# Reading a nanobody interface with an SsgA family protein

How can one binder cover a patch of strands and loops where greasy side chains sit beside charged ones? Burying the first kind is favorable, while burying the second usually calls for a polar partner. The target posing this problem is an SsgA family sporulation/cell division regulator, and the binder is a nanobody. Nothing here is measured: structures and binding effects all come from a model.

Target sequence: MPRDPLPAPSDASLAATPTGGDEEGSTAAPAAVEEVLTMRIALGEEAVGEVSTRFRFDPQRPYEVLLTFHLGRPDEADWVFSRELLRDGLTTLSGQGDVKLWPAYCPCHGATLHVALESPHGSALLEVAKSKVQDWLDRTYAQVSEAAEASCGPTDAQLAALLAGGFPTD

Starting nanobody: QVQLQESGGGLVQAGGSLRLSCAASGNISSIYIMGWYRQAPGKEREFVAAIFSDGSTFYADSVKGRFTISRDNAKNTVYLQMNSLKPEDTAVYYCASGSGDYWGQGTQVTVSS

Co-folded model of the target and the binder:
Amino acid sequence: MPRDPLPAPSDASLAATPTGGDEEGSTAAPAAVEEVLTMRIALGEEAVGEVSTRFRFDPQRPYEVLLTFHLGRPDEADWVFSRELLRDGLTTLSGQGDVKLWPAYCPCHGATLHVALESPHGSALLEVAKSKVQDWLDRTYAQVSEAAEASCGPTDAQLAALLAGGFPTD
Amino acid sequence: QVQLQESGGGLVQAGGSLRLSCAASGNISSIYIMGWYRQAPGKEREFVAAIFSDGSTFYADSVKGRFTISRDNAKNTVYLQMNSLKPEDTAVYYCASGSGDYWGQGTQVTVSS
């Protein structure tokens, strides 16, 4: 029998702010860079489900990105990754702990990014078109360059959480 | 480039065991993950198990507790120990690198009831 494709994430250690409040930002702040991408479930033998996922970048927190899996569903799940971890995952194995990202090639779907998530409730393997993630990331770097991100620097707590490879938020 | 060679497939009775091997050769210094996929007739290829260069493993829920993936880093060979086999495990099993550029040719596993 097929399993639910994405388990509920465990509670995260606090190094990143949960998504909450104003999704569109204030008039005093640069706009977030958002895109909804269709990801595919790579686990299971039944027809592969699709997972509508929002990728969000807030220029006031340029070292991290927010992915909202199962967008608009009751099992919607937020995960925060470092922007560098996501960028690196497009070319090599990236992440530690509960999150792994790596590039792959699927004969059916071409060049892909794979995302492995672990939680107490189960595991999920998702894939997404590599070019679409790269295009979205390019937009984030056009807004806040890698050099500008480096001058901002995360706090020690943010760095520790991001080096753990990412985490769910509630 | 990278070549992947599978072995160990065959016919086995339900409840039996098989061990698959995948040897990697060529320019393998950048292979950070190796894994197994399978494809039954008329179905999409599905993920089975993966092992990362740091030794961590990841399994499809349908095989957890029955299959074990391991790696011999010195030989660049990945093993899939398959225990308690069921007829629904019947498929062509493919070894793949994590970059997705390299796939083995597949080895048939048939589990008879």
């Amino acid at each position: 029998m097929p399993r639910d494709p994405l388990p509920a994430p465990s509670d995260a250690s606090l190094a990143a702010t949960p998504t909450g409040g104003d999704e569109e930002g204030s008039t005093a702040a640069p706009a977030a860079v958002e895109e909804v991408l269709t990801m595919r479930i790579a686990l299971g033998e039944e027809a592969v489900g699709e997972v509508s996922t929002r990728f969000r970048f807030d220029p006031q927190r340029p070292y991290e990105v927010l992915l909202t899996f199962h967008l608009g569903r009751p099992d919607e799940a937020d995960w925060v990754f470092s922007r560098e971890l996501l960028r690196d995952g497009l070319t090599t194995l990236s992440g530690q702990g509960d999150v792994k990202l790596w590039p792959a090639y699927c004969p059916c779907h071409g060049a892909t990014l794979h995302v492995a998530l672990e939680s107490p409730h189960g595991s999920a393997l998702l894939e997404v078109a590599k070019s679409k993630v790269q295009d979205w990331l390019d937009r984030t770097y056009a807004q806040v360059s890698e050099a500008a991100e480096a001058s901002c620097g995360p706090t020690d707590a943010q760095l520790a959480a991001l080096l753990a490879g990412g985490f769910p938020t509630d | 480039q990278v070549q992947l060679q599978e072995s160990g497939g065959g016919l086995v009775q339900a409840g039996g065991s098989l061990r698959l091997s995948c040897a990697a050769s060529g320019n393998i210094s950048s292979i950070y993950i190796m894994g197994w996929y399978r494809q039954a007739p008329g179905k999409e290829r599905e993920f089975v198990a993966a092992i990362f260069s740091d030794g961590s493993t990841f399994y499809a829920d349908s095989v957890k507790g029955r299959f074990t993936i391991s790696r011999d880093n010195a030989k660049n060979t990945v093993y899939l120990q398959m225990n308690s086999l069921k007829p629904e495990d019947t498929a062509v099993y493919y070894c793949a690198s994590g970059s997705g550029d390299y796939w083995g040719q597949g080895t048939q596993v048939t589990v008879s009831s």

Numbering runs sequentially along each chain, without an antibody scheme. Every change is to the binder, and each trial is compared with the baseline, the best design so far. CDR1, CDR2 and CDR3 are the nanobody's variable loops.

## The loops around the target's L93 and W102

Would Y to L at position 32, with Y to Q at position 59, make predicted binding weaker or stronger? Weaker, most likely. In CDR1, Y32 hydrogen-bonds to the backbone of the target's T91 and rests against T92 and L93, while Y59 in CDR2 only grazes the target's S123. The variant cannot be placed with confidence, so its contacts are unknown and neither change can be singled out.

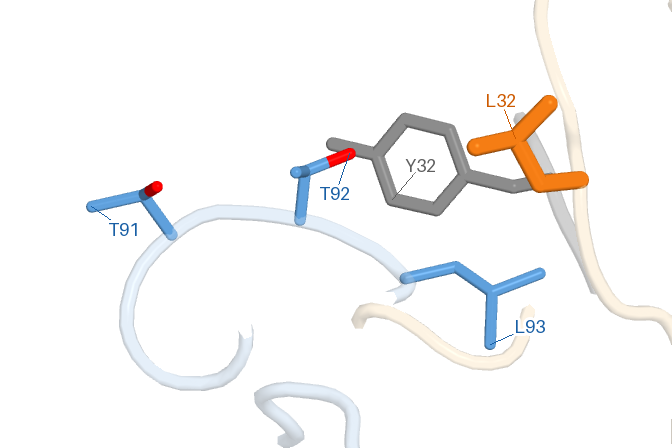
Y to L at position 32 near the target's T91, T92 and L93, with the old side chain gray, the new one orange and target residues blue. In every panel, a dashed line is a polar contact in that particular model; the description keeps to bonds found in a majority of the models.

Is it true that F to W at position 52, with S to Y at position 99, loosens predicted binding? True. F52 in CDR2 lies against the target's L93, K100 and W102, and S99 in CDR3 skims target residues P103 to Y105. Both replacements are bulkier and may crowd the site, though no reliable pose emerges to show it.

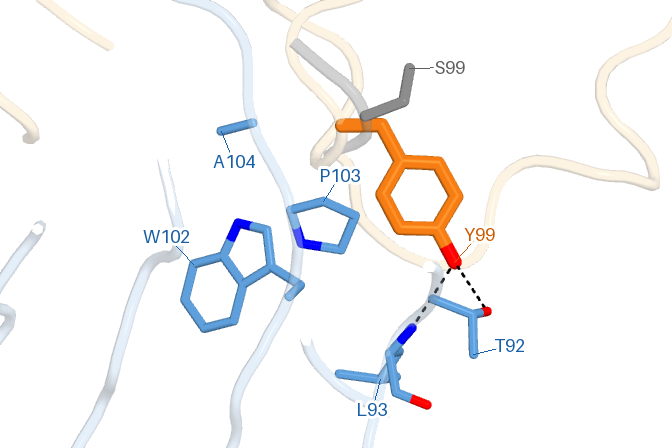
S to Y at position 99, with the target's W102, P103 and A104.

Does G to M at position 98 weaken or strengthen predicted binding? It strengthens it. This CDR3 glycine has no side chain and hardly reaches the target, whereas methionine settles against the target's W102. Covering that aromatic ring with a flexible, nonpolar chain plausibly explains the gain. M98 enters the baseline.

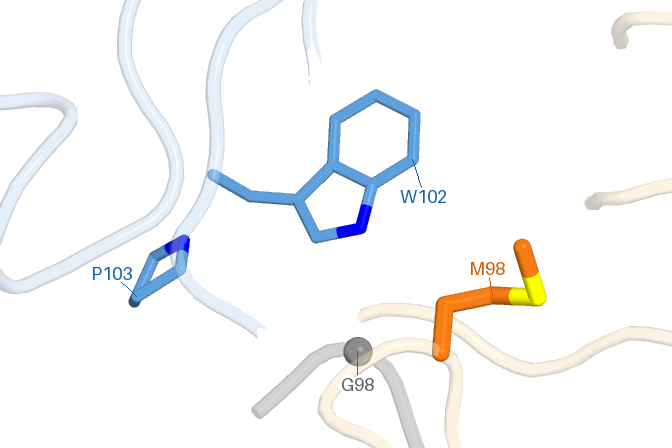
G to M at position 98, beside the target's W102 and P103.

Is M to L at position 98 positive, negative or null for predicted affinity? Null, most likely. Leucine also leans on the target's W102 and adds a hydrogen bond to it through its own backbone, without a net gain. Either nonpolar side chain seems to serve, and M98 stays.

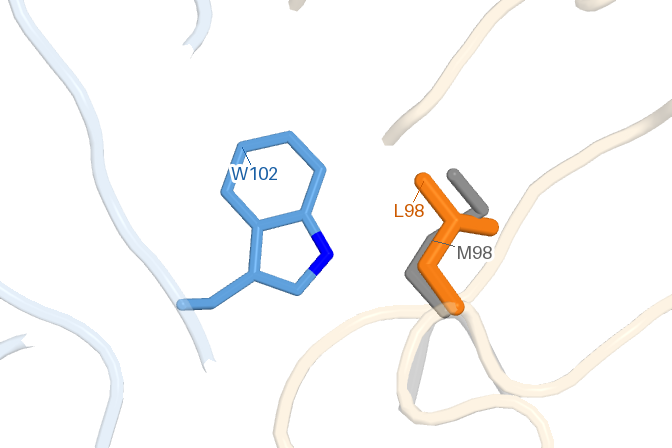
M to L at position 98, next to the target's W102.

## CDR2 and the target's strands

Would Y to I at position 32, with F to W at position 58, give weaker or stronger modelled binding? Much weaker, most likely. Y32 sits on the target's T92 and L93, and F58 in CDR2 spans the target's L43, A116, E118 and S123. Tryptophan may be too large there, but the variant has no dependable pose and isoleucine could share the blame.

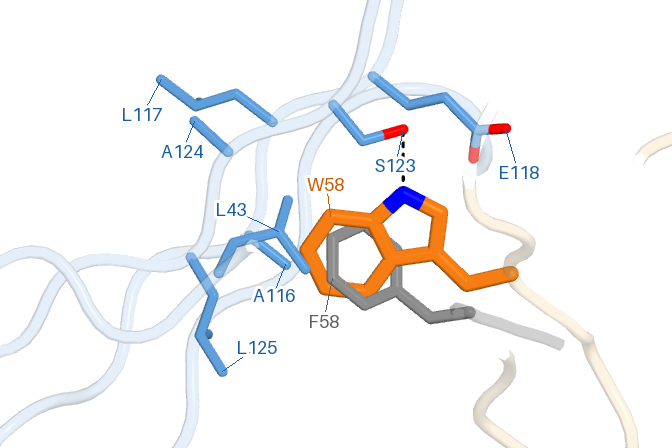
F to W at position 58, among the target's L43, A116, E118 and S123.

Is it true that F to Y at both positions 52 and 58 lowers predicted affinity? True, and by a lot. F52 lies against the target's L93, K100 and W102, and F58 against the patch around A116. Each ring gains only a hydroxyl, yet the model can no longer place the binder firmly. Perhaps one of those hydroxyls lacks room or a hydrogen-bond partner.

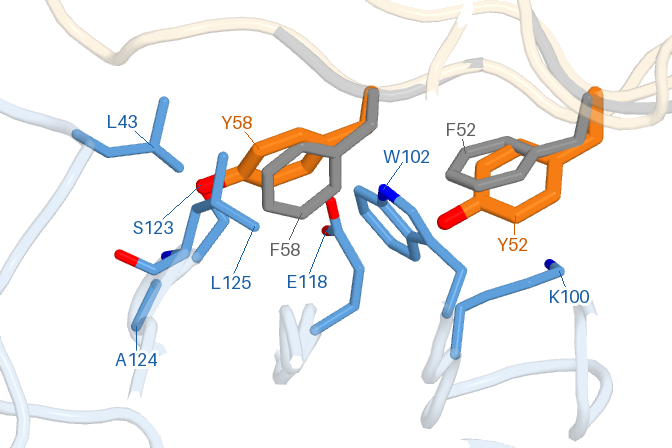
F to Y at positions 52 and 58, overlaid on the baseline pose near the target's K100, W102, E118 and S123.

Does F to V at position 58, with Y to F at position 59, weaken or strengthen computed binding? It weakens it sharply, and the pose becomes uncertain. Y59 has little contact to lose, so suspicion falls on valine, which is probably too short to cover the target's L43, A116, E118 and S123 as F58 does. The pairing leaves that unproven.

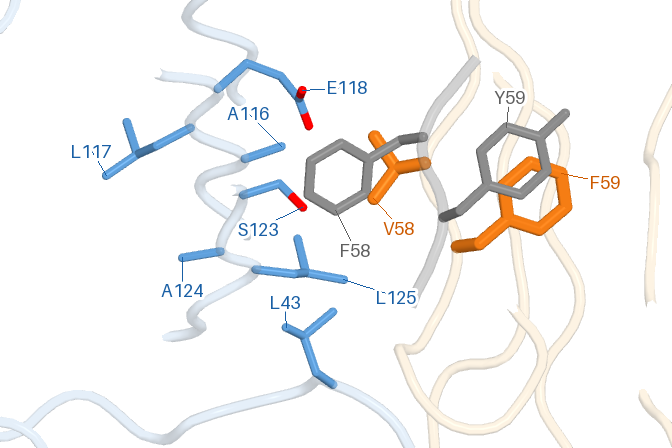
F to V at position 58 and Y to F at position 59, with the target's L43, A116, E118 and S123.

## From the target's W102 strand across to CDR2

Is I to V at position 33, with S to D at position 99, positive, negative or null for predicted affinity? Strongly positive, most likely. V33 in CDR1 keeps isoleucine's contact with the target's W102. D99 retains serine's backbone-to-backbone hydrogen bond with the target's Y105 and now also touches A104.

Elsewhere, the binder's Y32 regains its hydrogen bond to the target's T91 backbone and reaches P103, while the binder's D101 meets the target's P107. The loops may be seating better as a whole, although the credit cannot be divided. Both changes join the baseline.

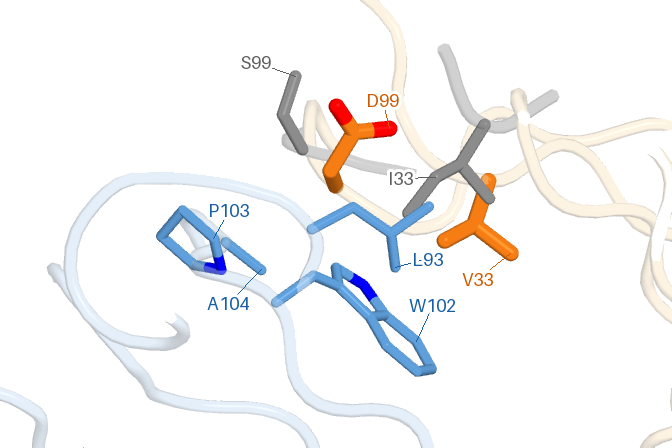
I to V at position 33 and S to D at position 99, near the target's W102, P103 and A104.

Would T to D at position 57, with F to Y at position 58, make predicted binding weaker or stronger? Far weaker, most likely. T57 brushes the target's E118, so aspartate could bring like charges together. Tyrosine also alters the ring lying on target residues A116, E118, S123 and A124. With no trustworthy pose, either explanation remains possible.

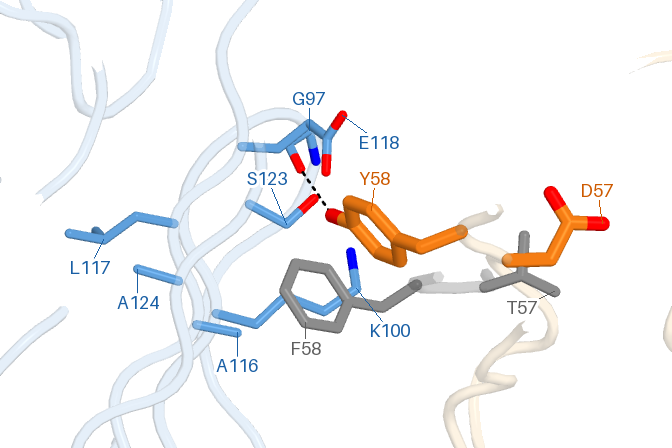
T to D at position 57 and F to Y at position 58, with the target's A116, E118 and S123.

Is it true that S to F at position 53, with G to Y at position 100, reduces predicted affinity? True. Position 53 in CDR2 only skims the target's L93 before and after, as position 100 in CDR3 does the target's Y105. The new rings thus find little to cover. The binder's F58 even gains contact with the target's L125, so the contacts do not explain the decline.

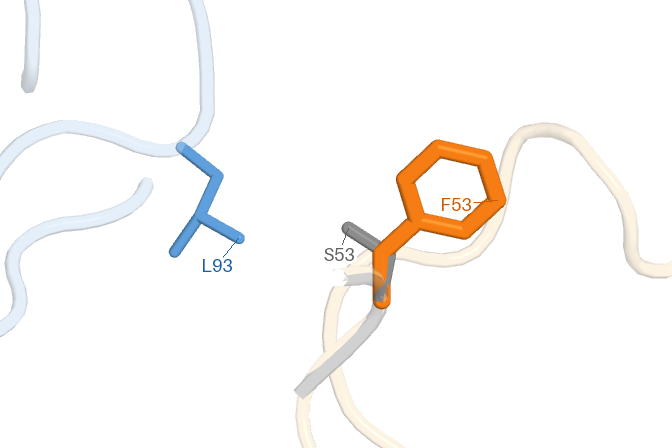
S to F at position 53, beside the target's L93.

## CDR1 and the target's K100

Does Y to G at position 32, with V to A at position 33, weaken or strengthen modelled binding? It weakens it greatly, leaving no convincing pose. In the baseline, Y32 bonds to the target's T91 backbone and covers T92, L93, W102 and P103, while V33 also meets W102. Trimming both probably removes too much nonpolar surface, and glycine may loosen the loop.

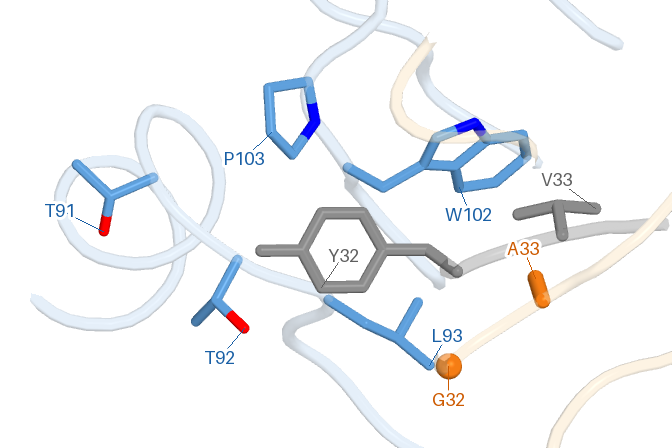
Y to G at position 32 and V to A at position 33, with the target's T92, L93, W102 and P103.

Is Y to L at position 32, with D to E at position 54, positive, negative or null for predicted affinity? Positive, most likely. L32 keeps contact with the target's T92 and P103 but gives up the T91 hydrogen bond and the packing on L93 and W102. In CDR2, E54 preserves aspartate's salt bridge to the target's K100, and its longer chain reaches L93. The binder's D99 loses its contact with the target's A104.

Both changes are kept, though neither is tested alone. L32 also appears in the weaker first trial, so its effect may depend on the accompanying changes.

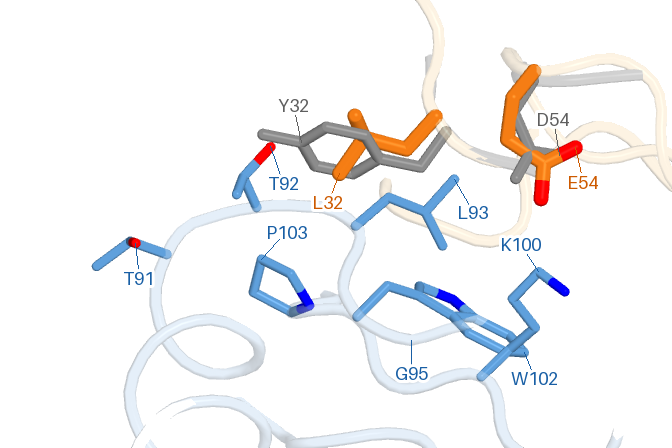
Y to L at position 32 and D to E at position 54, near the target's T92, L93, K100 and P103.

## The aromatic and acidic contacts of CDR2 and CDR3

Would F to K at position 58 give weaker or stronger predicted binding? Much weaker, most likely. F58 lies across the target's A116, E118 and S123. Lysine could in principle pair with E118, but the variant finds no secure pose. This change stands alone, and it suggests that a flexible, charged chain cannot replace the flat nonpolar ring.

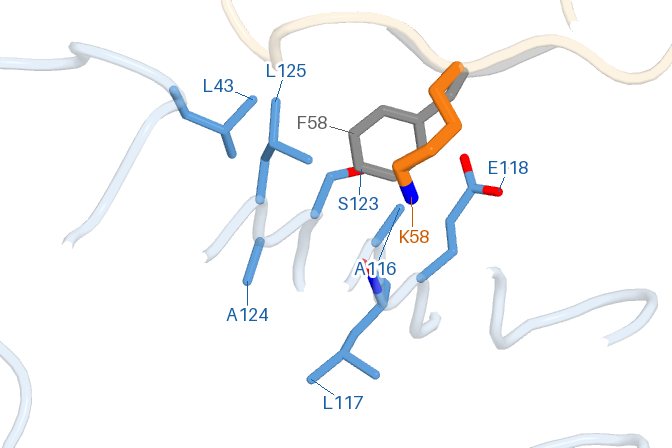
F to K at position 58, overlaid on the baseline pose by the target's A116, S123 and L125.

Is it true that F to L at position 52, with F to K at position 58, loosens computed binding? True, markedly, and again the pose is unresolved. Leucine removes the ring that meets the target's L93, K100 and W102. However, K58 alone already causes a large predicted loss, so this says little about L52.

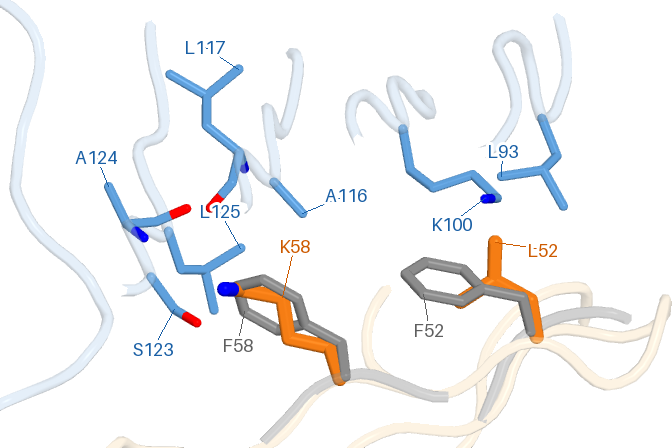
F to L at position 52 and F to K at position 58, overlaid on the baseline pose near the target's L93, K100 and A116.

Does E to L at position 54, with D to I at position 101, weaken or strengthen predicted binding? It weakens it severely. E54 touches the target's L93 and pairs with K100, while D101 in CDR3 rests on the target's P107. Leucine cannot form that salt bridge, which is a plausible cause, but there is no reliable pose and I101 may contribute.

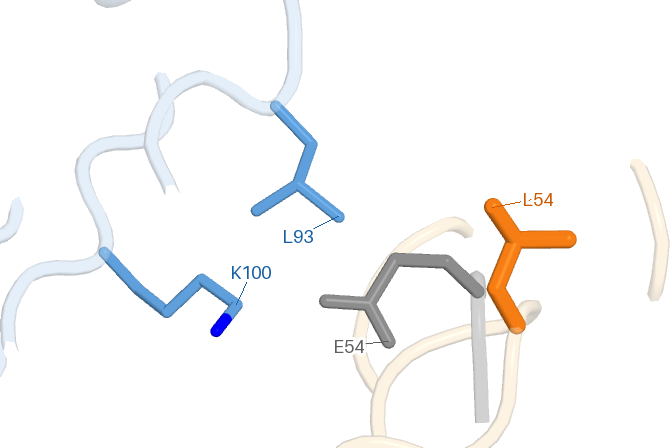
E to L at position 54, overlaid on the baseline pose with the target's L93 and K100.

Is M to L at position 98, with D to S at position 99, positive, negative or null for predicted affinity? Negative, most likely. M98 now contacts the target only lightly, and L98 adds a backbone hydrogen bond to the target's W102. S99 keeps the backbone bond to the target's Y105. Since L98 is neutral on an earlier baseline, losing aspartate is the likelier cause, though the contacts do not show why.

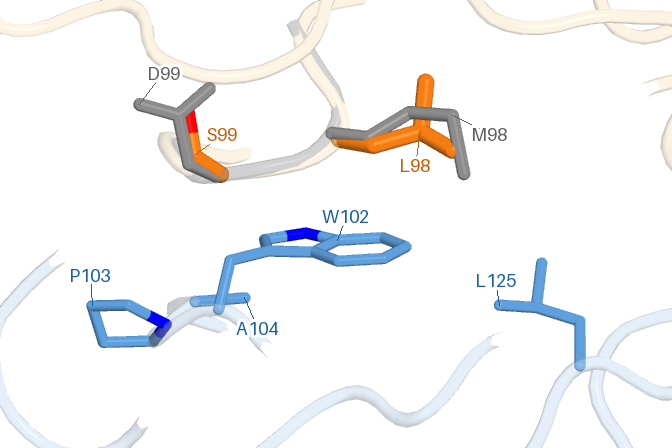
M to L at position 98 and D to S at position 99, near the target's W102, P103 and A104.

## The whole interface

The best design comes from the twelfth trial and carries L32, V33, E54, M98 and D99. It is predicted to bind far better than the start, with a confidently modelled interface.

Final nanobody: QVQLQESGGGLVQAGGSLRLSCAASGNISSILVMGWYRQAPGKEREFVAAIFSEGSTFYADSVKGRFTISRDNAKNTVYLQMNSLKPEDTAVYYCASMDGDYWGQGTQVTVSS

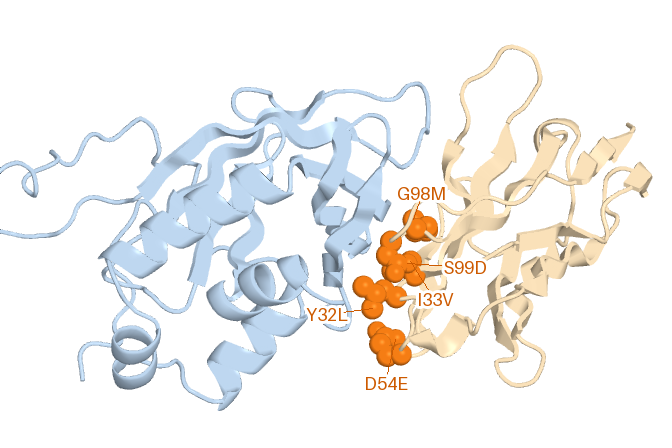
The final complex, with the target pale blue, the binder pale orange and the side chains that differ from the start as orange spheres.

What does this target want from a binder? The predictions favor phenylalanine at binder position 58, over the target's A116, E118 and S123. Every variant replacing it fares far worse, though only lysine is tested alone. They also favor keeping F52 against the target's L93, K100 and W102, and an acid at binder position 54 to pair with K100, with glutamate in the best design.

Around the target's T92, W102 and P103, the predictions favor moderate nonpolar side chains: leucine at binder position 32, valine at 33 and methionine at 98, where leucine can be comparable. Aspartate appears preferable at binder position 99, whose backbone bonds to the target's Y105. The best design also keeps the binder's D101 on the target's P107, framework F47 on the target's L43 and L125, and framework K64 paired with the target's E118.

The predictions argue against replacing the CDR2 phenylalanines, shrinking positions 32 and 33 to glycine and alanine together, swapping the acids at 54 and 101 for nonpolar residues together, or adding large rings where the binder only skims the target.